Side-chain substitutions in a minibinder against bacterial acyl carrier protein

The starting design was a 74-residue helical minibinder, modelled with its second and third helices lying against a bacterial acyl carrier protein.

Target sequence: MSVEEEVKEAIVQTLSVKPEEVKVEEKLSDSLGVDSTEMVDLTVALEKKFGVKIDAKEITKSSSPQEIVTLIESKKAAS

Starting binder sequence: SNPRLDSLISTSRASIAIMKSLGSSPRRDLSIAYLKGLIEDAKAAPPPDAEIDKAIGETLFMLAKVVAEFRRAQ

The two are predicted to dock like this:
Amino acid sequence: MSVEEEVKEAIVQTLSVKPEEVKVEEKLSDSLGVDSTEMVDLTVALEKKFGVKIDAKEITKSSSPQEIVTLIESKKAAS
Amino acid sequence: SNPRLDSLISTSRASIAIMKSLGSSPRRDLSIAYLKGLIEDAKAAPPPDAEIDKAIGETLFMLAKVVAEFRRAQ
Repeated sequence: MSVEEEVKEAIVQTLSVKPEEVKVEEKLSDSLGVDSTEMVDLTVALEKKFGVKIDAKEITKSSSPQEIVTLIESKKAAS
Repeated sequence: SNPRLDSLISTSRASIAIMKSLGSSPRRDLSIAYLKGLIEDAKAAPPPDAEIDKAIGETLFMLAKVVAEFRRAQ
């Protein structure tokens, strides 16, 4: 699976939302109403899924799924 | 003199202290970093009361998840 598909899967599973609700270009807070505790949950899930370290300020509820994909791709390339 | 803001800051500081007393984990470390940022942001630009009340609840829930994770690892 692509990084985009895996990030979307992580969002769907962690936040218990439908795949069609995930708007790749919109802030998670705007599209899904994600709060800060849910963002920590998602960040933990992404670290586990991709085996990368993600700092608290790199992914926030103001991040879009597209921005998360870009961050993860950059971290995988740097490994 | 905003008692709600004072409560948010004190609750967040107390939560950080409790988290620091536990073993390190990705959830703990991310939660501490978030709460430190929350304190600085709230001091710089105090949110409306409704957002403060919500943030206090989220902070306590975030602490509870870190504590629960630590207890499962014992």

From binder helix 2, R27 formed a salt bridge with target D41, L30 nestled against target T43, V44 and A56, and Y34 lay against target S36 and hydrogen-bonded to it. From helix 3, E58 contacted target D35, F61 rested on target T37, and M62 covered target S36 and V40. Binder K65 ran alongside target T37 and also paired with target D41.

Both the structures and the effects described here come from comparing computer predictions, and nothing was measured. Each trial was made from, and compared with, the best design up to that point, called the parent. Substitutions always refer to the binder.

1. F61Y added a hydroxyl to the helix 3 ring that rested on target T37. In its presence, predicted binding appeared essentially unaffected, and the parent was retained. The tyrosine touched T37 as the phenylalanine had, which suggests that the ring supplied the contact and the hydroxyl found nothing useful to do.

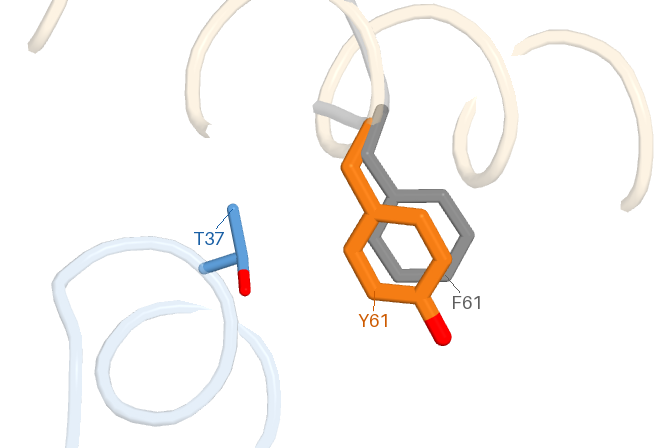
F61Y beside target T37, with the old side chain in gray, the new one in orange and the target in blue. Throughout, dashed lines are the polar contacts of just the one model drawn; the text counts only contacts that most of the models share.

2. G37N put a side chain on a helix 2 glycine that only grazed target K57. With G37N, the design ranked above the parent in predicted binding and became the new parent. The asparagine made fuller contact with K57, which sits in a target loop. It probably filled space that glycine left empty, and its polar amide suits the neighborhood of a lysine.

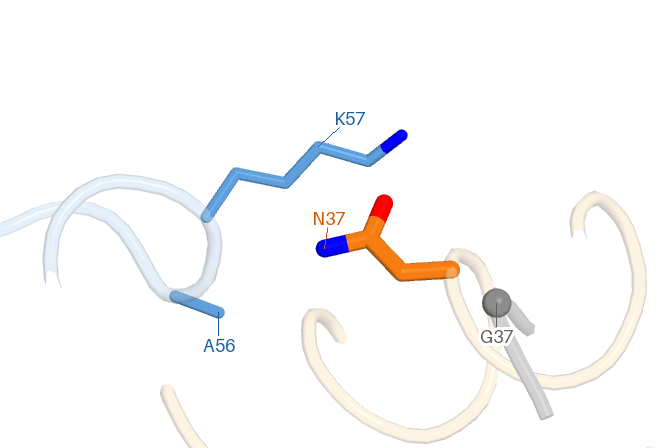
G37N with target A56 and K57.

3. E69L replaced a helix 3 glutamate that had no lasting contact with the target. With the leucine introduced, predicted affinity fell, and the substitution was dropped. L69 did not engage the target either, although binder R27 picked up extra contact with target D41. These contacts do not explain the loss.

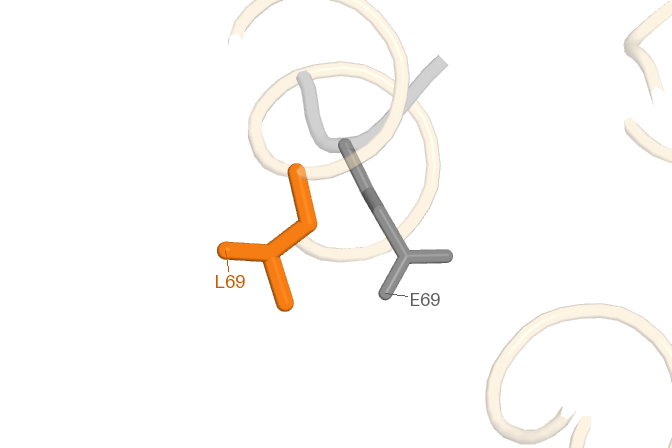
E69L, with no target residue near enough to draw.

4. S15T added a methyl group to a helix 1 serine outside the interface. This variant was predicted to bind about as strongly as the parent, so S15 stayed. The threonine also remained clear of the target. Elsewhere, a salt bridge between the binder's own D41 and target K57 disappeared, which suggests that this pairing contributed little.

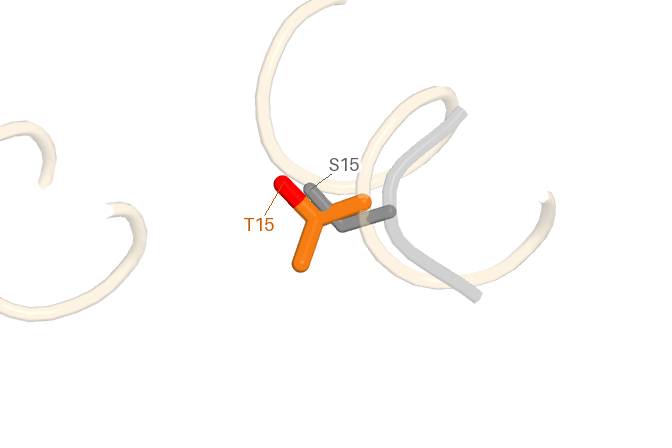
S15T, with no target residue within drawing range.

5. R27W exchanged the helix 2 arginine that paired with target D41 for tryptophan. For predicted binding this was very harmful, and the parent was kept. The binder could no longer be placed reliably on the target, so the tryptophan's contacts are unknown. A bulky, neutral ring cannot replace arginine's charge pairing with aspartate, and that pairing may have been an anchor for the whole binding mode.

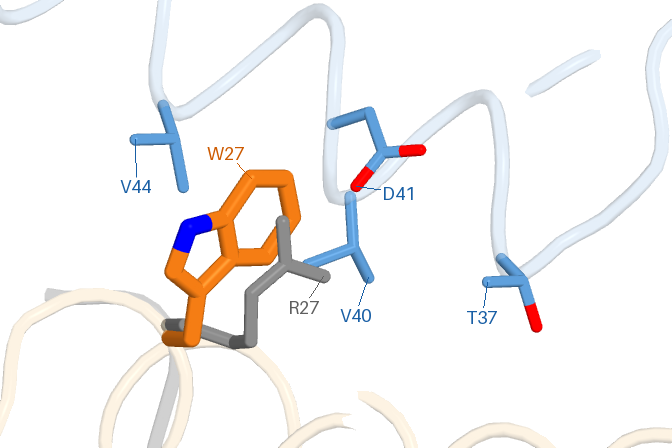
R27W laid onto the parent's pose, with target T37, V40, D41 and V44.

6. M62S shortened the helix 3 methionine that covered target S36 and V40. In the presence of the serine, modelled binding appeared diminished, and M62 was retained. S62 only brushed target T37, while binder Y34 lost its hydrogen bond to target S36 and came against target A56. A small polar side chain probably could not cover the hydrophobic V40 as the long, flexible methionine had.

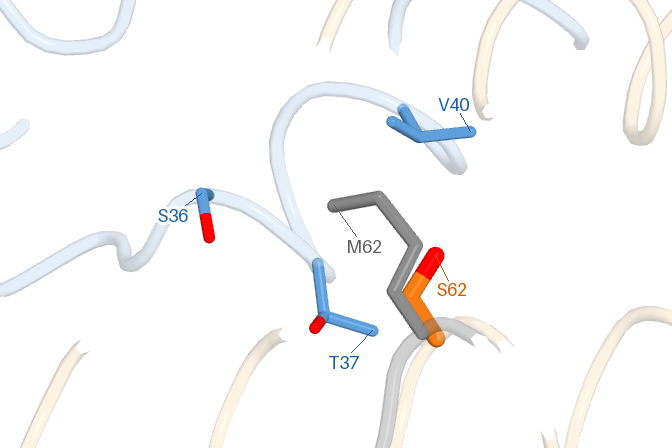
M62S with target S36, T37 and V40.

7. S31A removed the hydroxyl from a helix 2 serine in glancing contact with target V40. With S31A, the design was expected to bind less well than the parent and was set aside. The alanine had no consistent contact with the target. The serine may have helped the local fit, although so light a contact is a thin explanation for the decline.

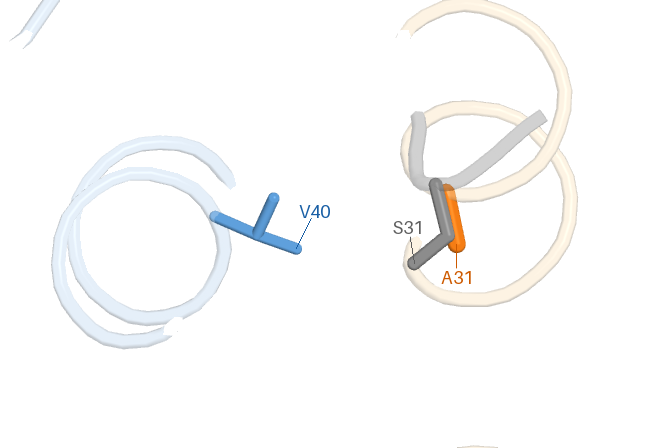
S31A with target V40.

8. R27Q and A33L were made together on helix 2, where R27 had paired with target D41 and A33 had just reached target A56. With both introduced, predicted affinity fell sharply, and neither was carried forward. The modelled complex was too uncertain for new contacts to be read. The effect of A33L cannot be separated out, but this trial and R27W both removed the positive charge and both left the placement in doubt, which is consistent with a need for the salt bridge.

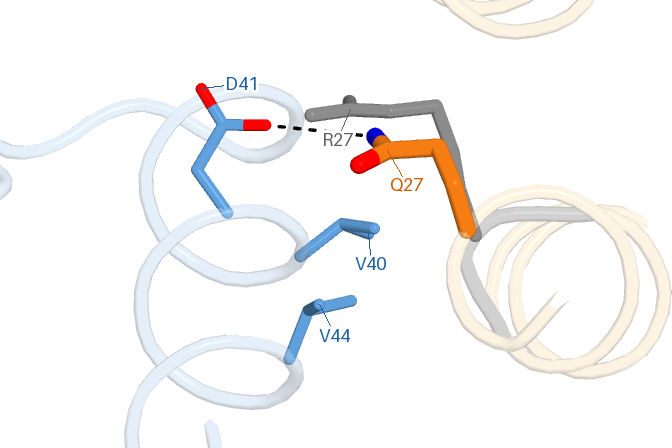
R27Q with target V40, D41 and V44.

9. F61R swapped the ring resting on target T37 for arginine. This variant was predicted to bind more strongly than the parent and took its place. R61 kept the contact with T37 and added a salt bridge to target D35, while the bridge from binder D41 to target K57 was lost. Arginine likely suited the site because its long stem could lie along the threonine while its charged tip reached the acidic loop residue, a pairing unavailable to phenylalanine or tyrosine.

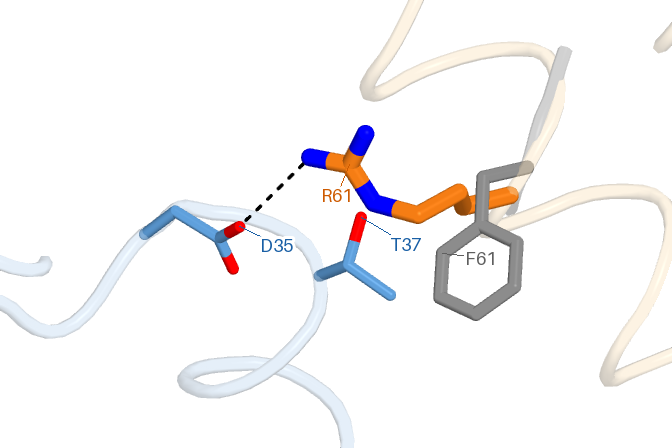
F61R with target D35 and T37.

10. L30A trimmed the helix 2 leucine seated against target T43, V44 and A56. For computed binding the substitution was severely damaging, so L30 stayed. The alanine made only faint contact with target V40 and V44, and a new salt bridge between binder E58 and target K61 did not make up the difference. This largely nonpolar patch apparently needed more hydrophobic bulk than a methyl group could offer.

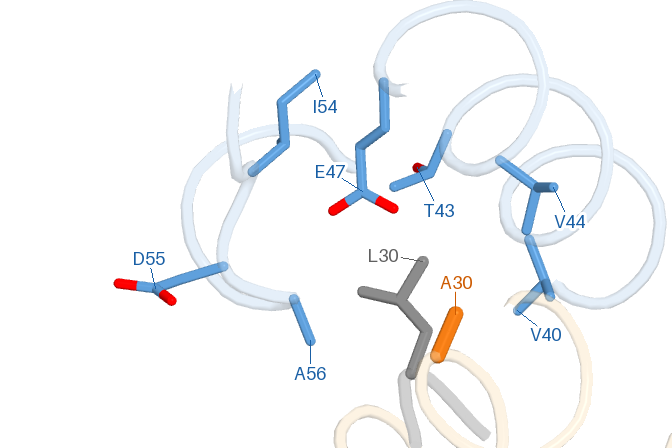
L30A with target V40, T43, V44, E47, I54, D55 and A56.

11. A68D placed a negative charge on helix 3, at an alanine with no persistent target contact. In its presence, predicted binding appeared about the same, and the parent was unchanged. The aspartate found no partner either, so it was presumably far enough from the target's acidic residues to be tolerated.

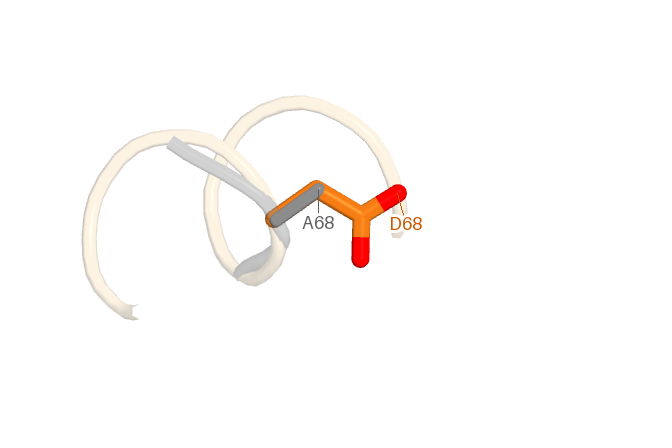
A68D, with no target residue close enough to show.

12. R61D reversed the charge of the arginine that bridged to target D35 and lay along target T37. With R61D, the design ranked below the parent in predicted binding, and R61 was kept. The aspartate lost the bridge and only skimmed T37. Both charge and reach probably mattered here, since the neutral aromatics performed alike, the long cation did better than phenylalanine, and the short anion did worse than the cation.

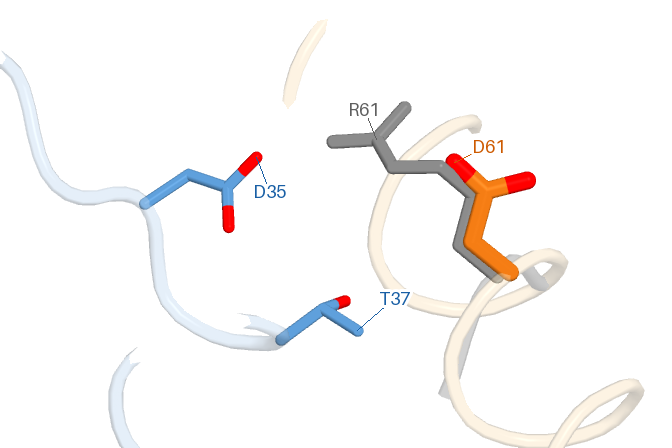
R61D with target D35 and T37.

13. N37S and K65H changed both contacting helices. Binder N37 had rested against target K57, while K65 had touched target T37 and D41 and formed a salt bridge with the latter. With the pair introduced, computed affinity fell, and both were dropped. S37 hardly reached K57, and H65 kept T37 but lost D41, although binder E58 gained a bridge to target K61. Either substitution could have been responsible, because serine is shorter than asparagine, and histidine is shorter than lysine and usually neutral.

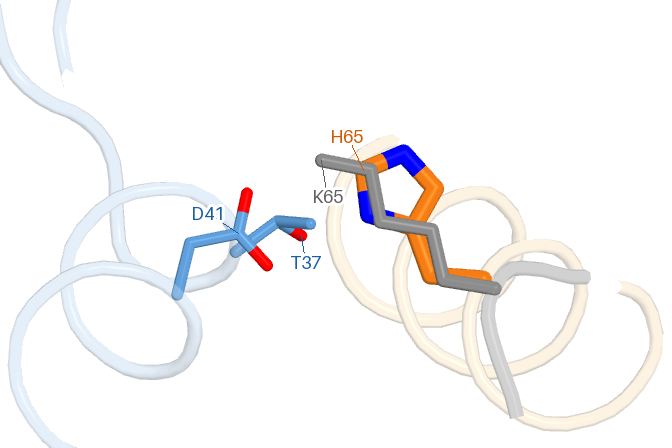
K65H with target T37 and D41.

14. K20E and Y34F combined a charge reversal on helix 1, away from the interface, with a change to the helix 2 tyrosine that touched and hydrogen-bonded to target S36. This variant was predicted to bind more strongly than the parent, and both substitutions were carried forward. F34 still lay against S36 without the hydrogen bond, and E20 had no regular target contact. The hydrogen bond thus seemed dispensable, but the contacts do not explain the gain or show which substitution produced it.

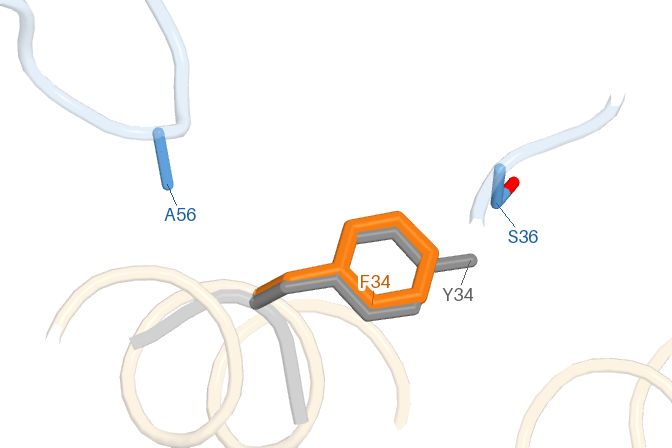
Y34F with target S36 and A56.

15. S10A altered a helix 1 serine that did not engage the target. For predicted binding it was inconsequential, and it was not adopted. The alanine also stayed out of the interface, so this small change probably left the binding face much as it was.

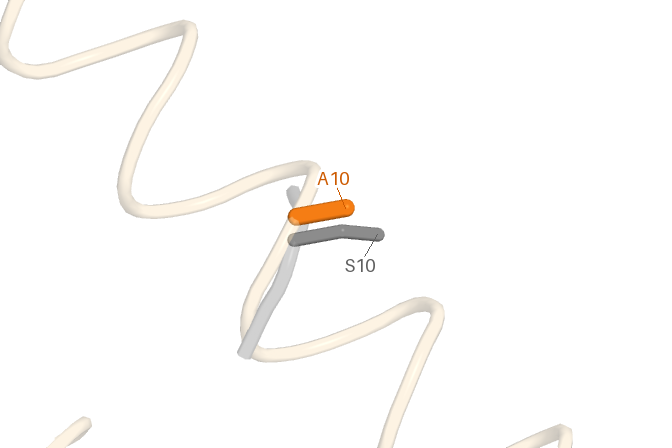
S10A, with no target residue near enough to appear.

16. S7R on helix 1 was combined with E69L on helix 3, and neither original residue had a stable contact with the target. In the presence of both, modelled binding appeared greatly diminished, and the parent was retained. Neither new side chain engaged the target. Binder R27 gained close contact with target D41, while binder K65 lost its packing against that residue. E69L had already been unfavorable alone and may have contributed again, but the parent had since changed, so the larger drop cannot be assigned to S7R. The contacts leave its size unexplained.

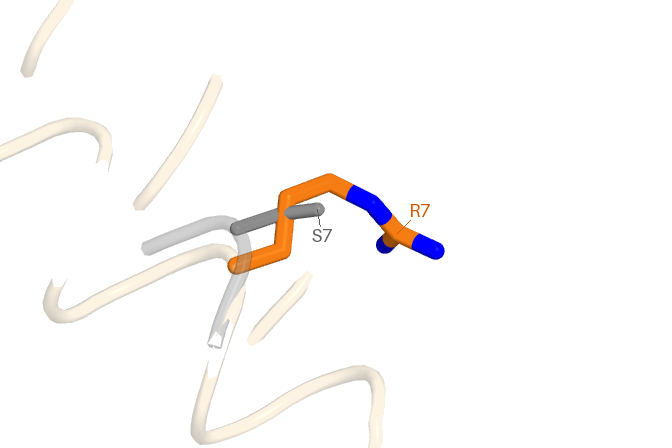
S7R, with no target residue close enough to draw.

17. E58H replaced a helix 3 glutamate that sat against target D35 despite their like charges, hydrogen-bonded to target S36, and made a backbone hydrogen bond with target T37. With E58H, the design ranked far below the parent in predicted binding, so E58 stayed. The histidine kept the D35 contact and the backbone bond but lost the bond to S36, and binder K54 no longer sat close to the similarly charged target K61. The glutamate's hydrogen bonding at the start of the target helix, a place where carboxylates are often favored, probably outweighed the nearby repulsions.

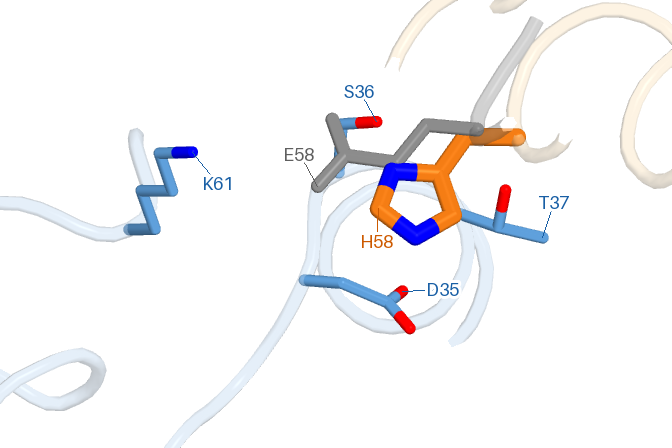
E58H with target D35, S36, T37 and K61.

The best design overall was the one from trial 14. It carried K20E, Y34F, G37N and F61R, ranked far above the start in predicted binding, and had a confidently modelled interface.

Final binder sequence: SNPRLDSLISTSRASIAIMESLGSSPRRDLSIAFLKNLIEDAKAAPPPDAEIDKAIGETLRMLAKVVAEFRRAQ

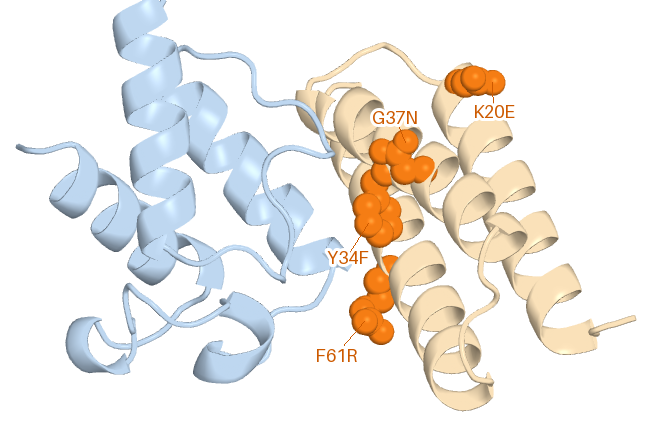
The whole final complex, with the target in pale blue, the binder in pale orange and the side chains that differ from the start as orange spheres.

For this target, the predictions favor a hydrophobic center flanked by long, positively charged side chains. The center needs nonpolar bulk, supplied by binder L30 against target T43, V44 and A56, and by binder M62 over target S36, T37 and V40. Around it, binder R27 and K65 pair with target D41, and binder R61 pairs with target D35, although K65 was never varied alone. Charge matching has an exception at binder position 58, where a hydrogen-bonding glutamate is preferred to histidine even beside target D35. Asparagine is favored over glycine at binder position 37, facing target K57, and an aromatic ring at position 34 appears able to cover target S36 without a hydroxyl.

The predictions argue most strongly against replacing binder R27, shrinking L30 or putting histidine in place of E58. They also disfavor a small polar residue at position 62 and an acid at position 61. S31A and E69L are best avoided too, even though those positions had little or no direct contact with the target.